Substitutions at a Nanobody Interface with an SMP-30/Gluconolactonase-like Domain

Target, an SMP-30/Gluconolactonase/LRE-like region domain-containing protein from Armatimonadota: MGFLFGPDIAPELPLVAKFKAEEAIQGVAVDRDFFYAIDNDAIGKYERNTGRKVGVFRSTPQVPLIHMDGGMAMGGKLYCSHSNFPETPMVSSVEIFDARTLQHIGSQSFGLDAGSLVWVDWHDDSWWVCFGHYNGKGGEPGKPNTMTSLVRYDRDWRKRGGYTFPTDVVARWDGMTASGGIWGPDNVLYVTSHHAPEFYIFRLPRSGSVLELQRIVKSPAEGQGLAIDPAHRRLFQIQRKERAVYEFDLAPLLRR
Binder, the starting nanobody (VHH): QVQLQESGGGLVQAGGSLRLSCAASGNISSIFRMGWYRQAPGKEREFVAGIYRSGSTYYADSVKGRFTISRDNAKNTVYLQMNSLKPEDTAVYYCAVSAYDYDDDDGLHRYWGQGTQVTVSS

Here is the predicted structure of the unmutated complex.
């Protein structure tokens, strides 16, 4: 059942490392050899095993990015969510960087009316894009945070469908939204809120448009972006208060 | 929150120079960019010059080649060096800082100084 009477709450994953990262404010992406800490206007690149900083992007007049959130690394590129949060009307894009050089190389605009773009991922030959909504500041009248949506696009960014989150889960987000997300192994989706000390595991519904909650997992990291490495062995989350990237052993959540 | 204090304005003859300063205090580590705007009597406030955290600068066309913006990271201070001043440069000059407030809404906010008068006589 994707609708629970009382949540199935799992204990924290084993913490295997912490890395200091100045840019660990909004999100994190990871590939085989590096992790990328994402701030509103900056991306820091770090060696995965040592935490040594090896590069940085910062906004310029030519690339004046103001509010990046969750992102992901794939095929030698970084794909970062971007918006005008907390301004309204909401305006959203995915900003694309060369992962080796951190040079900005492209932008995919979503314009108005979709919501505040908070993360993006690639899964099952599709783009998956989360558009956040807010009850208070940064929200639009008549669009409560229960309108937070996960939208599927094809390879050419054409809309193919969409899903919403169960209202019982959204009620835990203190008027905020699903500020991080990434597809994991076993065809399940890992989602964080803005600041709750937990993350959520969802499956696509067999029918309808409401994602099916599988589990709530406690975390010492308090929301924001997250990432799973290509080998599906480690989960990365940021801890904004410490300006740090936490690395967890994902094994306890994997199917047997 | 960020608080701003401008200084360096005054009277100067056409062709002269002035250097404006703006010291920022408060949550300095969250600053996105700093800059200067000006407002002449009866006119709208207009952009003059800006500098990003990266050090990249940008200028209004009317001041390019005459004005130079710079910053001192150790002092959290932005400067505007104004050379070859013209009577048209007469205005109140405002320091502006765009900064994030991570304790409130994670959003980008703009803060303004009180302004400093620059008067260029012919």
């Amino acid at each position: 059942m994707g609708f629970l009477f009382g949540p199935d709450i799992a204990p924290e994953l084993p913490l295997v490392a912490k890395f200091k990262a100045e840019e660990a404010i909004q999100g994190v992406a990871v590939d085989r050899d590096f992790f990328y800490a994402i701030d509103n206007d900056a991306i820091g690149k770090y060696e995965r095993n040592t935490g040594r900083k090896v590069g940085v992007f910062r906004s310029t007049p030519q690339v004046p990015l103001i509010h990046m959130d969750g992102g992901m690394a794939m095929g030698g590129k970084l794909y970062c969510s971007h918006s005008n949060f907390p301004e309204t009307p909401m305006v959203s894009s995915v900003e694309i960087f060369d992962a080796r050089t951190l040079q900005h190389i492209g932008s995919q605009s979503f314009g108005l009316d979709a919501g505040s773009l908070v993360w993006v991922d690639w899964h099952d030959d599709s783009w998956w894009v989360c558009f956040g909504h807010y009850n208070g500041k940064g929200g639009e009248p008549g669009k409560p945070n229960t309108m937070t949506s996960l939208v599927r696009y094809d390879r050419d960014w054409r809309k193919r469908g969409g899903y919403t989150f169960p209202t019982d889960v959204v009620a835990r987000w203190d008027g905020m939204t699903a500020s991080g997300g990434i597809w994991g192994p076993d065809n399940v989706l890992y989602v964080t809120s803005h600041h709750a000390p937990e993350f959520y595991i969802f499956r696509l519904p067999r029918s309808g448009s409401v994602l099916e909650l599988q589990r709530i997992v406690k975390s010492p990291a308090e929301g924001q972006g997250l990432a799973i490495d290509p080998a599906h062995r480690r989960l990365f989350q940021i801890q904004r208060k410490e300006r740090a990237v936490y690395e967890f052993d994902l094994a306890p959540l994997l199917r047997r | 929150q960020v608080q701003l204090q401008e200084s360096g304005g005054g009277l100067v003859q056409a062709g002269g120079s002035l250097r404006l300063s703006c010291a920022a205090s408060g949550n300095i580590s969250s600053i996105f960019r700093m800059g200067w705007y000006r407002q002449a009597p009866g006119k709208e406030r207009e952009f003059v010059a800006g500098i990003y955290r990266s050090g990249s600068t940008y200028y209004a066309d009317s001041v390019k080649g005459r004005f130079t913006i710079s910053r001192d990271n150790a002092k959290n201070t932005v400067y505007l060096q104004m050379n070859s001043l013209k009577p048209e440069d007469t205005a109140v000059y405002y320091c502006a800082v765009s900064a994030y407030d991570y304790d409130d809404d994670d959003g980008l906010h703009r803060y303004w100084g009180q302004g400093t008068q620059v008067t260029v006589s012919s």

Numbering is sequential along each chain. No laboratory measurements stand behind these notes: structures and binding outcomes alike are computed.

The site on the target mixes charge with greasy patches. E22, D39 and D41 are acidic; R58, K137, R240 and R243 are basic; I25, P61, P64, L65, I66 and F85 offer nonpolar surface. The starting nanobody meets it with three loops. In CDR1, F32 rests against D41, S59 and I66. In CDR2, Y52, S56 and Y58 cover P61, while R53 forms a salt bridge with E22. In CDR3, Y100 and L108 lie on I66, Y102 reaches I25 and D39, D104 and D105 both pair with K137, and D106 pairs with R240 and hydrogen-bonds to H194.

1. Candidate 1 carries D105→Q, in the middle of CDR3. In the starting design, D105 packs against the target's K137 and forms a salt bridge with it, as its neighbor D104 also does. The substitution is expected to give a stronger binder, and it becomes the current lead. Q105 now packs on I25 and R240, and its backbone hydrogen-bonds to N40. Nearby, D106 gains packing on H67 and F85, while Y100 loses its packing on I66. A likely reason is that D104 still holds K137, so a second acid is dispensable and a neutral polar side chain can serve other neighbors.

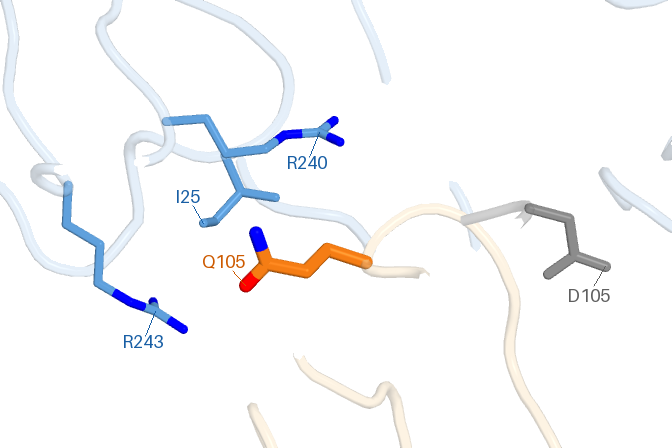
D105→Q with the old side chain in gray, the new one in orange and target residues I25, R240 and R243 in blue, the earlier binder laid onto the new pose. The close-ups each come from a single predicted structure, whose polar contacts are dashed; the text follows the consensus of the predictions, so the two can differ.

2. Candidate 2 tests Y100→R, also in CDR3. Y100 packs on the target's N40 and hydrogen-bonds to the backbone of I66. The modelled interaction gets weaker, and the lead is unchanged. R100 keeps both of those contacts, but Q105 loses its packing on R240 and D106 its packing on H67. Perhaps a charged, flexible chain is a poorer fit here than an aromatic ring.

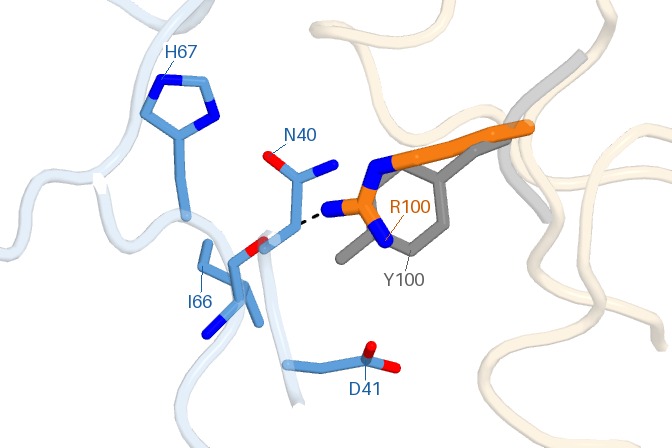
Y100→R in close-up, with target residues N40, D41, I66 and H67.

3. Candidate 3 makes the substitution D104→Y. D104 is the binder's salt-bridge partner for K137. In silico, the candidate underperforms the current lead, which stays in place. Y104 packs on I25, N40 and R240 instead, and D106 loses its hydrogen bond to Q26 and its packing on H67. The extra aromatic packing probably does not repay the lost charge pairing.

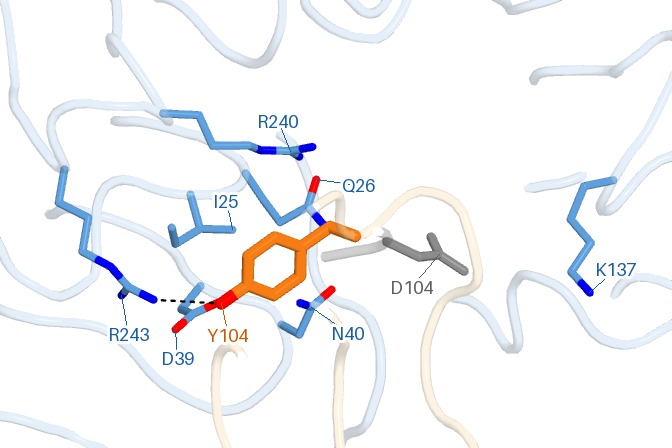
D104→Y in close-up, with target residues I25, Q26, D39, N40, K137, R240 and R243.

4. Candidate 4 turns to CDR2 with R53→E. R53 forms salt bridges with the target's E22 and D41, and it also packs on R58 despite the like charge. This candidate is expected to be a far weaker binder, so the lead carries on as before. The model offers no pose for E53 that can be trusted, so new contacts cannot be read. Charge suggests a reason: a glutamate would face acidic residues where an arginine had paired with them.

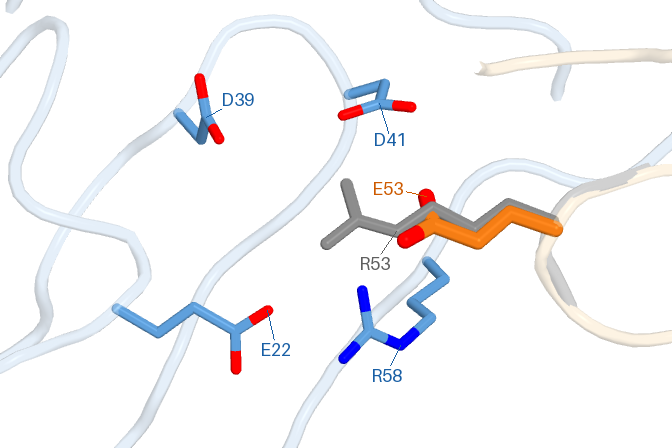
R53→E in close-up, with target residues E22, D39, D41 and R58, the variant laid onto the earlier design's pose.

5. Candidate 5 changes the next residue, S54→L. S54 makes only marginal contact with R58, S59 and T60. The modelled interaction gets much weaker, and the lead holds. Yet L54 packs on R58, Y58 packs on P61, and Q105 exchanges its packing on R240 for a hydrogen bond to R243. These contacts do not account for so large a drop; a greasy side chain in polar surroundings may be part of it.

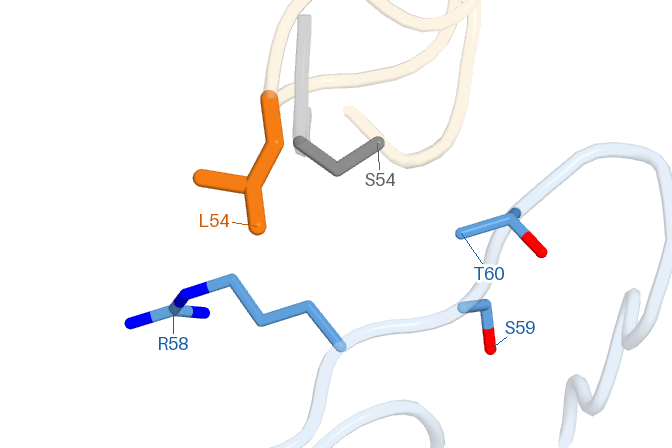
S54→L in close-up, with target residues R58, S59 and T60.

6. Candidate 6 carries Y52→N, again in CDR2. Y52 lays its ring against the target's T60 and P61. The candidate falls far behind the lead in silico and is set aside. No reliable pose emerges for N52, so its contacts stay unknown. The plausible loss is aromatic surface against the proline, which a small polar side chain cannot replace.

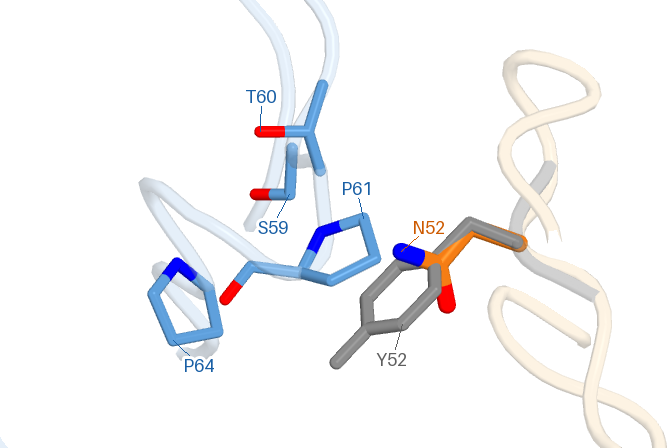
Y52→N in close-up, with target residues S59, T60, P61 and P64, the variant laid onto the earlier design's pose.

7. Candidate 7 substitutes D106→P in CDR3. D106 forms a salt bridge with R240, hydrogen-bonds to Q26 and H194, packs on H67 and F85, and uses its backbone to hydrogen-bond to H67. The result is expected to be a much weaker binder, and the lead does not change. The prediction gives no dependable placement for P106. Proline has neither a charge for R240 nor a backbone NH to donate, which probably matters at so well-connected a position.

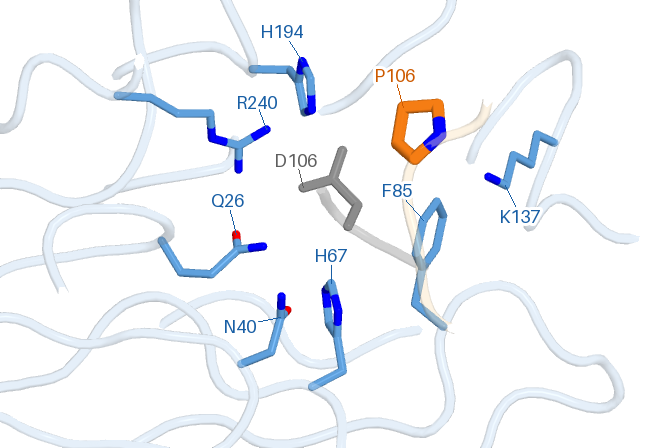
D106→P in close-up, with target residues Q26, N40, H67, F85, K137, H194 and R240, the variant laid onto the earlier design's pose.

8. Candidate 8 returns to position 100 with Y100→W. As before, the lead's Y100 packs on N40 and hydrogen-bonds to the backbone of I66. This candidate outperforms the lead in silico and replaces it, so the current lead now carries Q105 and W100. W100 gives up the hydrogen bond but packs on N40, D41 and I66. The larger aromatic surface likely compensates.

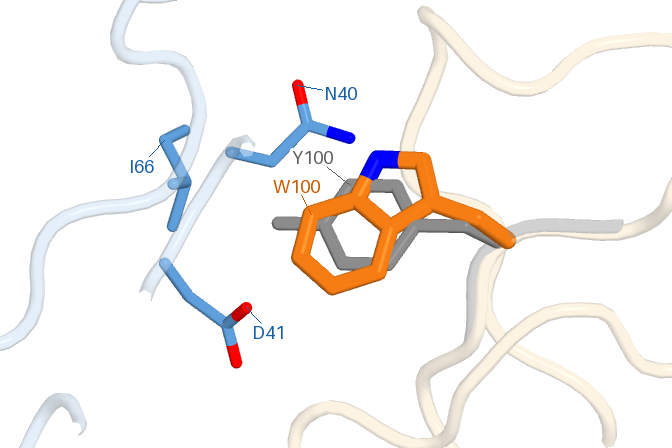
Y100→W in close-up, with target residues N40, D41 and I66.

9. Candidate 9 puts the original residue back at position 105, Q105→D, with W100 in place. Q105 packs on I25 and R240, and its backbone hydrogen-bonds to N40. The modelled interaction becomes far weaker, and the lead keeps Q105. D105 recovers its packing and salt bridge with K137, and Y102 gains contacts with I25 and D39. In exchange, S29 loses its hydrogen bonds to R243 and D106 its bond to Q26. As in candidate 1, a second acid beside D104 seems to add little.

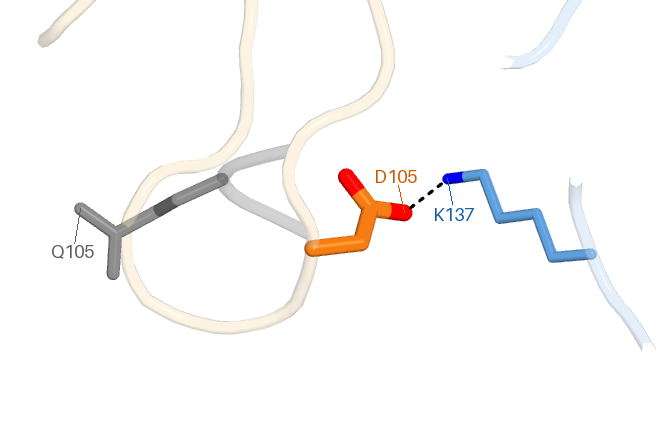
Q105→D in close-up, with target residue K137, the earlier binder laid onto the new pose.

10. Candidate 10 carries D104→P. In the lead, D104 still forms its salt bridge with K137. The candidate is expected to bind much less strongly, and the lead remains. P104 has no pose worth interpreting. Like the tyrosine of candidate 3, proline cannot supply the negative charge that K137 appears to favor.

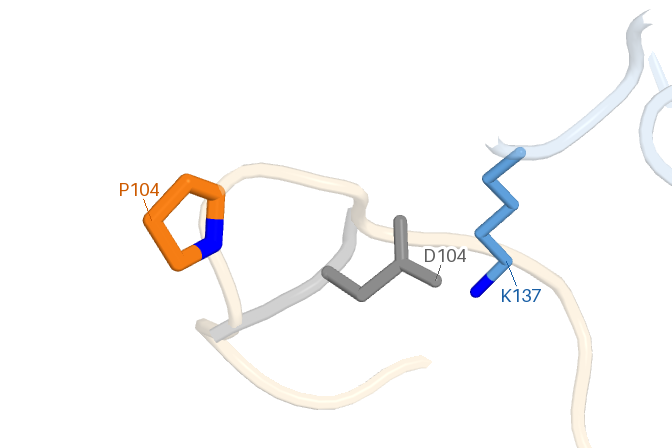
D104→P in close-up, with target residue K137, the variant laid onto the earlier design's pose.

11. Candidate 11 makes the conservative change D106→E. D106 has the same web of contacts as before, to Q26, H67, F85, H194 and R240. Despite the shared charge, the candidate underperforms the lead by a wide margin in silico, and D106 stays. E106 keeps the salt bridge with R240 and the contacts with H67, F85 and H194, but loses the hydrogen bond to Q26. Elsewhere, S29 loses its backbone hydrogen bond to R243 and Q105 its packing on R240. The longer side chain may simply fit less well.

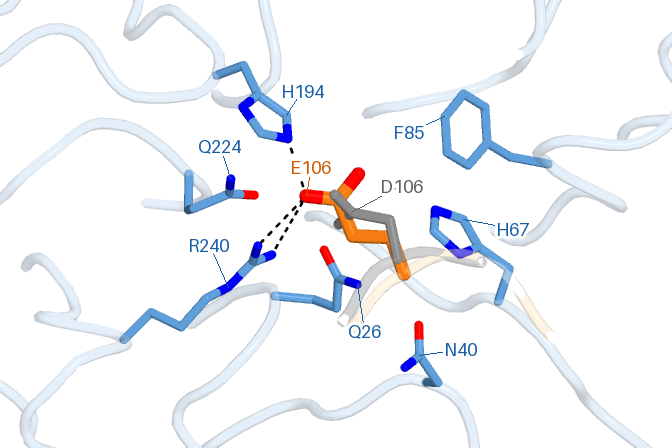
D106→E in close-up, with target residues Q26, N40, H67, F85, H194, Q224 and R240.

12. Candidate 12 moves to CDR1 with F32→Y. F32 packs on the target's D41 and I66. The substitution is expected to yield a stronger binder and is carried forward, so the lead now holds Y32, W100 and Q105. Y32 still packs on D41 and I66, adds L65, and hydrogen-bonds to the backbone of P64. The hydroxyl probably earns its place by adding a polar contact while the ring is retained.

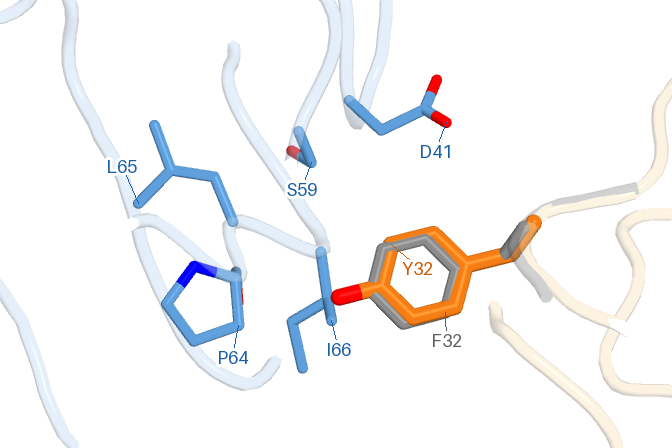
F32→Y in close-up, with target residues D41, S59, P64, L65 and I66.

13. Candidate 13 tests D106→L on this updated lead, where D106 again bonds to Q26, H67 and H194, pairs with R240 and packs on F85. The predicted binding drops sharply, and the lead is retained. L106 keeps only packing on R240. W100 gains a hydrogen bond to the backbone of I66 and D104 packs on K137, but S54 loses R58, and Q105 loses both N40 and R240. A nonpolar side chain cannot replace the charge and hydrogen bonds of aspartate, the likeliest explanation.

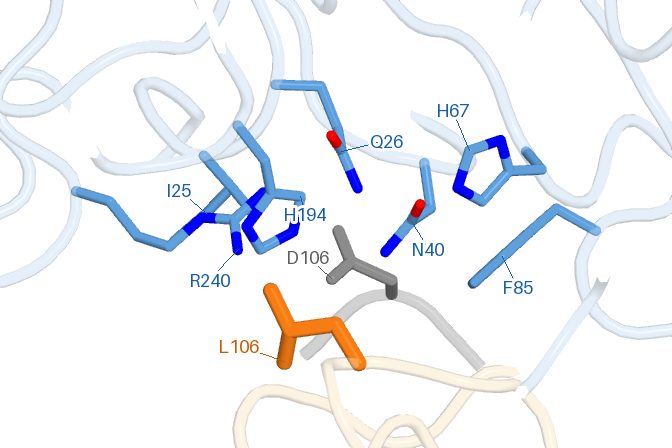
D106→L in close-up, with target residues I25, Q26, N40, H67, F85, H194 and R240.

14. Candidate 14 repeats D104→P, now with Y32 present. D104's partner is still K137. Once more the candidate is expected to be a far weaker binder than the lead. The modelled pose shifts, P104 has no steady contact with the target, and contacts from S29 to R243, R53 to E22 and Q105 to N40 disappear. The missing charge is again a plausible cause, though the moved pose prevents a finer reading.

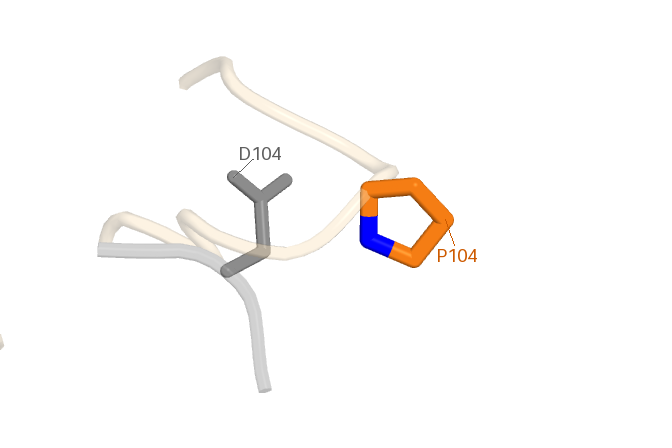
D104→P in close-up, the earlier binder laid onto the new pose, with no target residue close enough to be drawn.

The best design is therefore candidate 12, which differs from the start by F32→Y, Y100→W and D105→Q. It is predicted to bind far more strongly than the starting nanobody, though confidence in its modelled interface is only moderate.

Final binder: QVQLQESGGGLVQAGGSLRLSCAASGNISSIYRMGWYRQAPGKEREFVAGIYRSGSTYYADSVKGRFTISRDNAKNTVYLQMNSLKPEDTAVYYCAVSAWDYDDQDGLHRYWGQGTQVTVSS

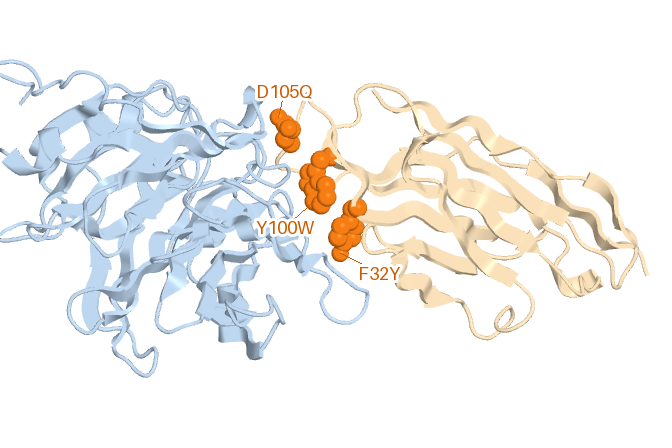
The whole final complex, with the target in pale blue, the binder in pale orange and the side chains that differ from the start as orange spheres.

What does this target want from a binder? The predictions favor a small acid at 106, facing R240, Q26, H67 and H194; proline, leucine and even glutamate all cost heavily there. They favor aspartate at 104 for K137, over tyrosine or proline, and neutral glutamine rather than another acid at 105. At 100, a broad aromatic does best, with tryptophan ahead of tyrosine and tyrosine ahead of arginine. At 32, tyrosine is preferred to phenylalanine. In CDR2, they favor a positive charge at 53 near E22, D39 and D41, an aromatic at 52 against P61, and a small polar residue at 54. The changes to avoid are reversed charge at 53, bulk and grease at 54, and proline at 104 or 106. S29, S56, Y58 and L108 also touch the target in the final model, but no substitution tests them, so their importance remains open.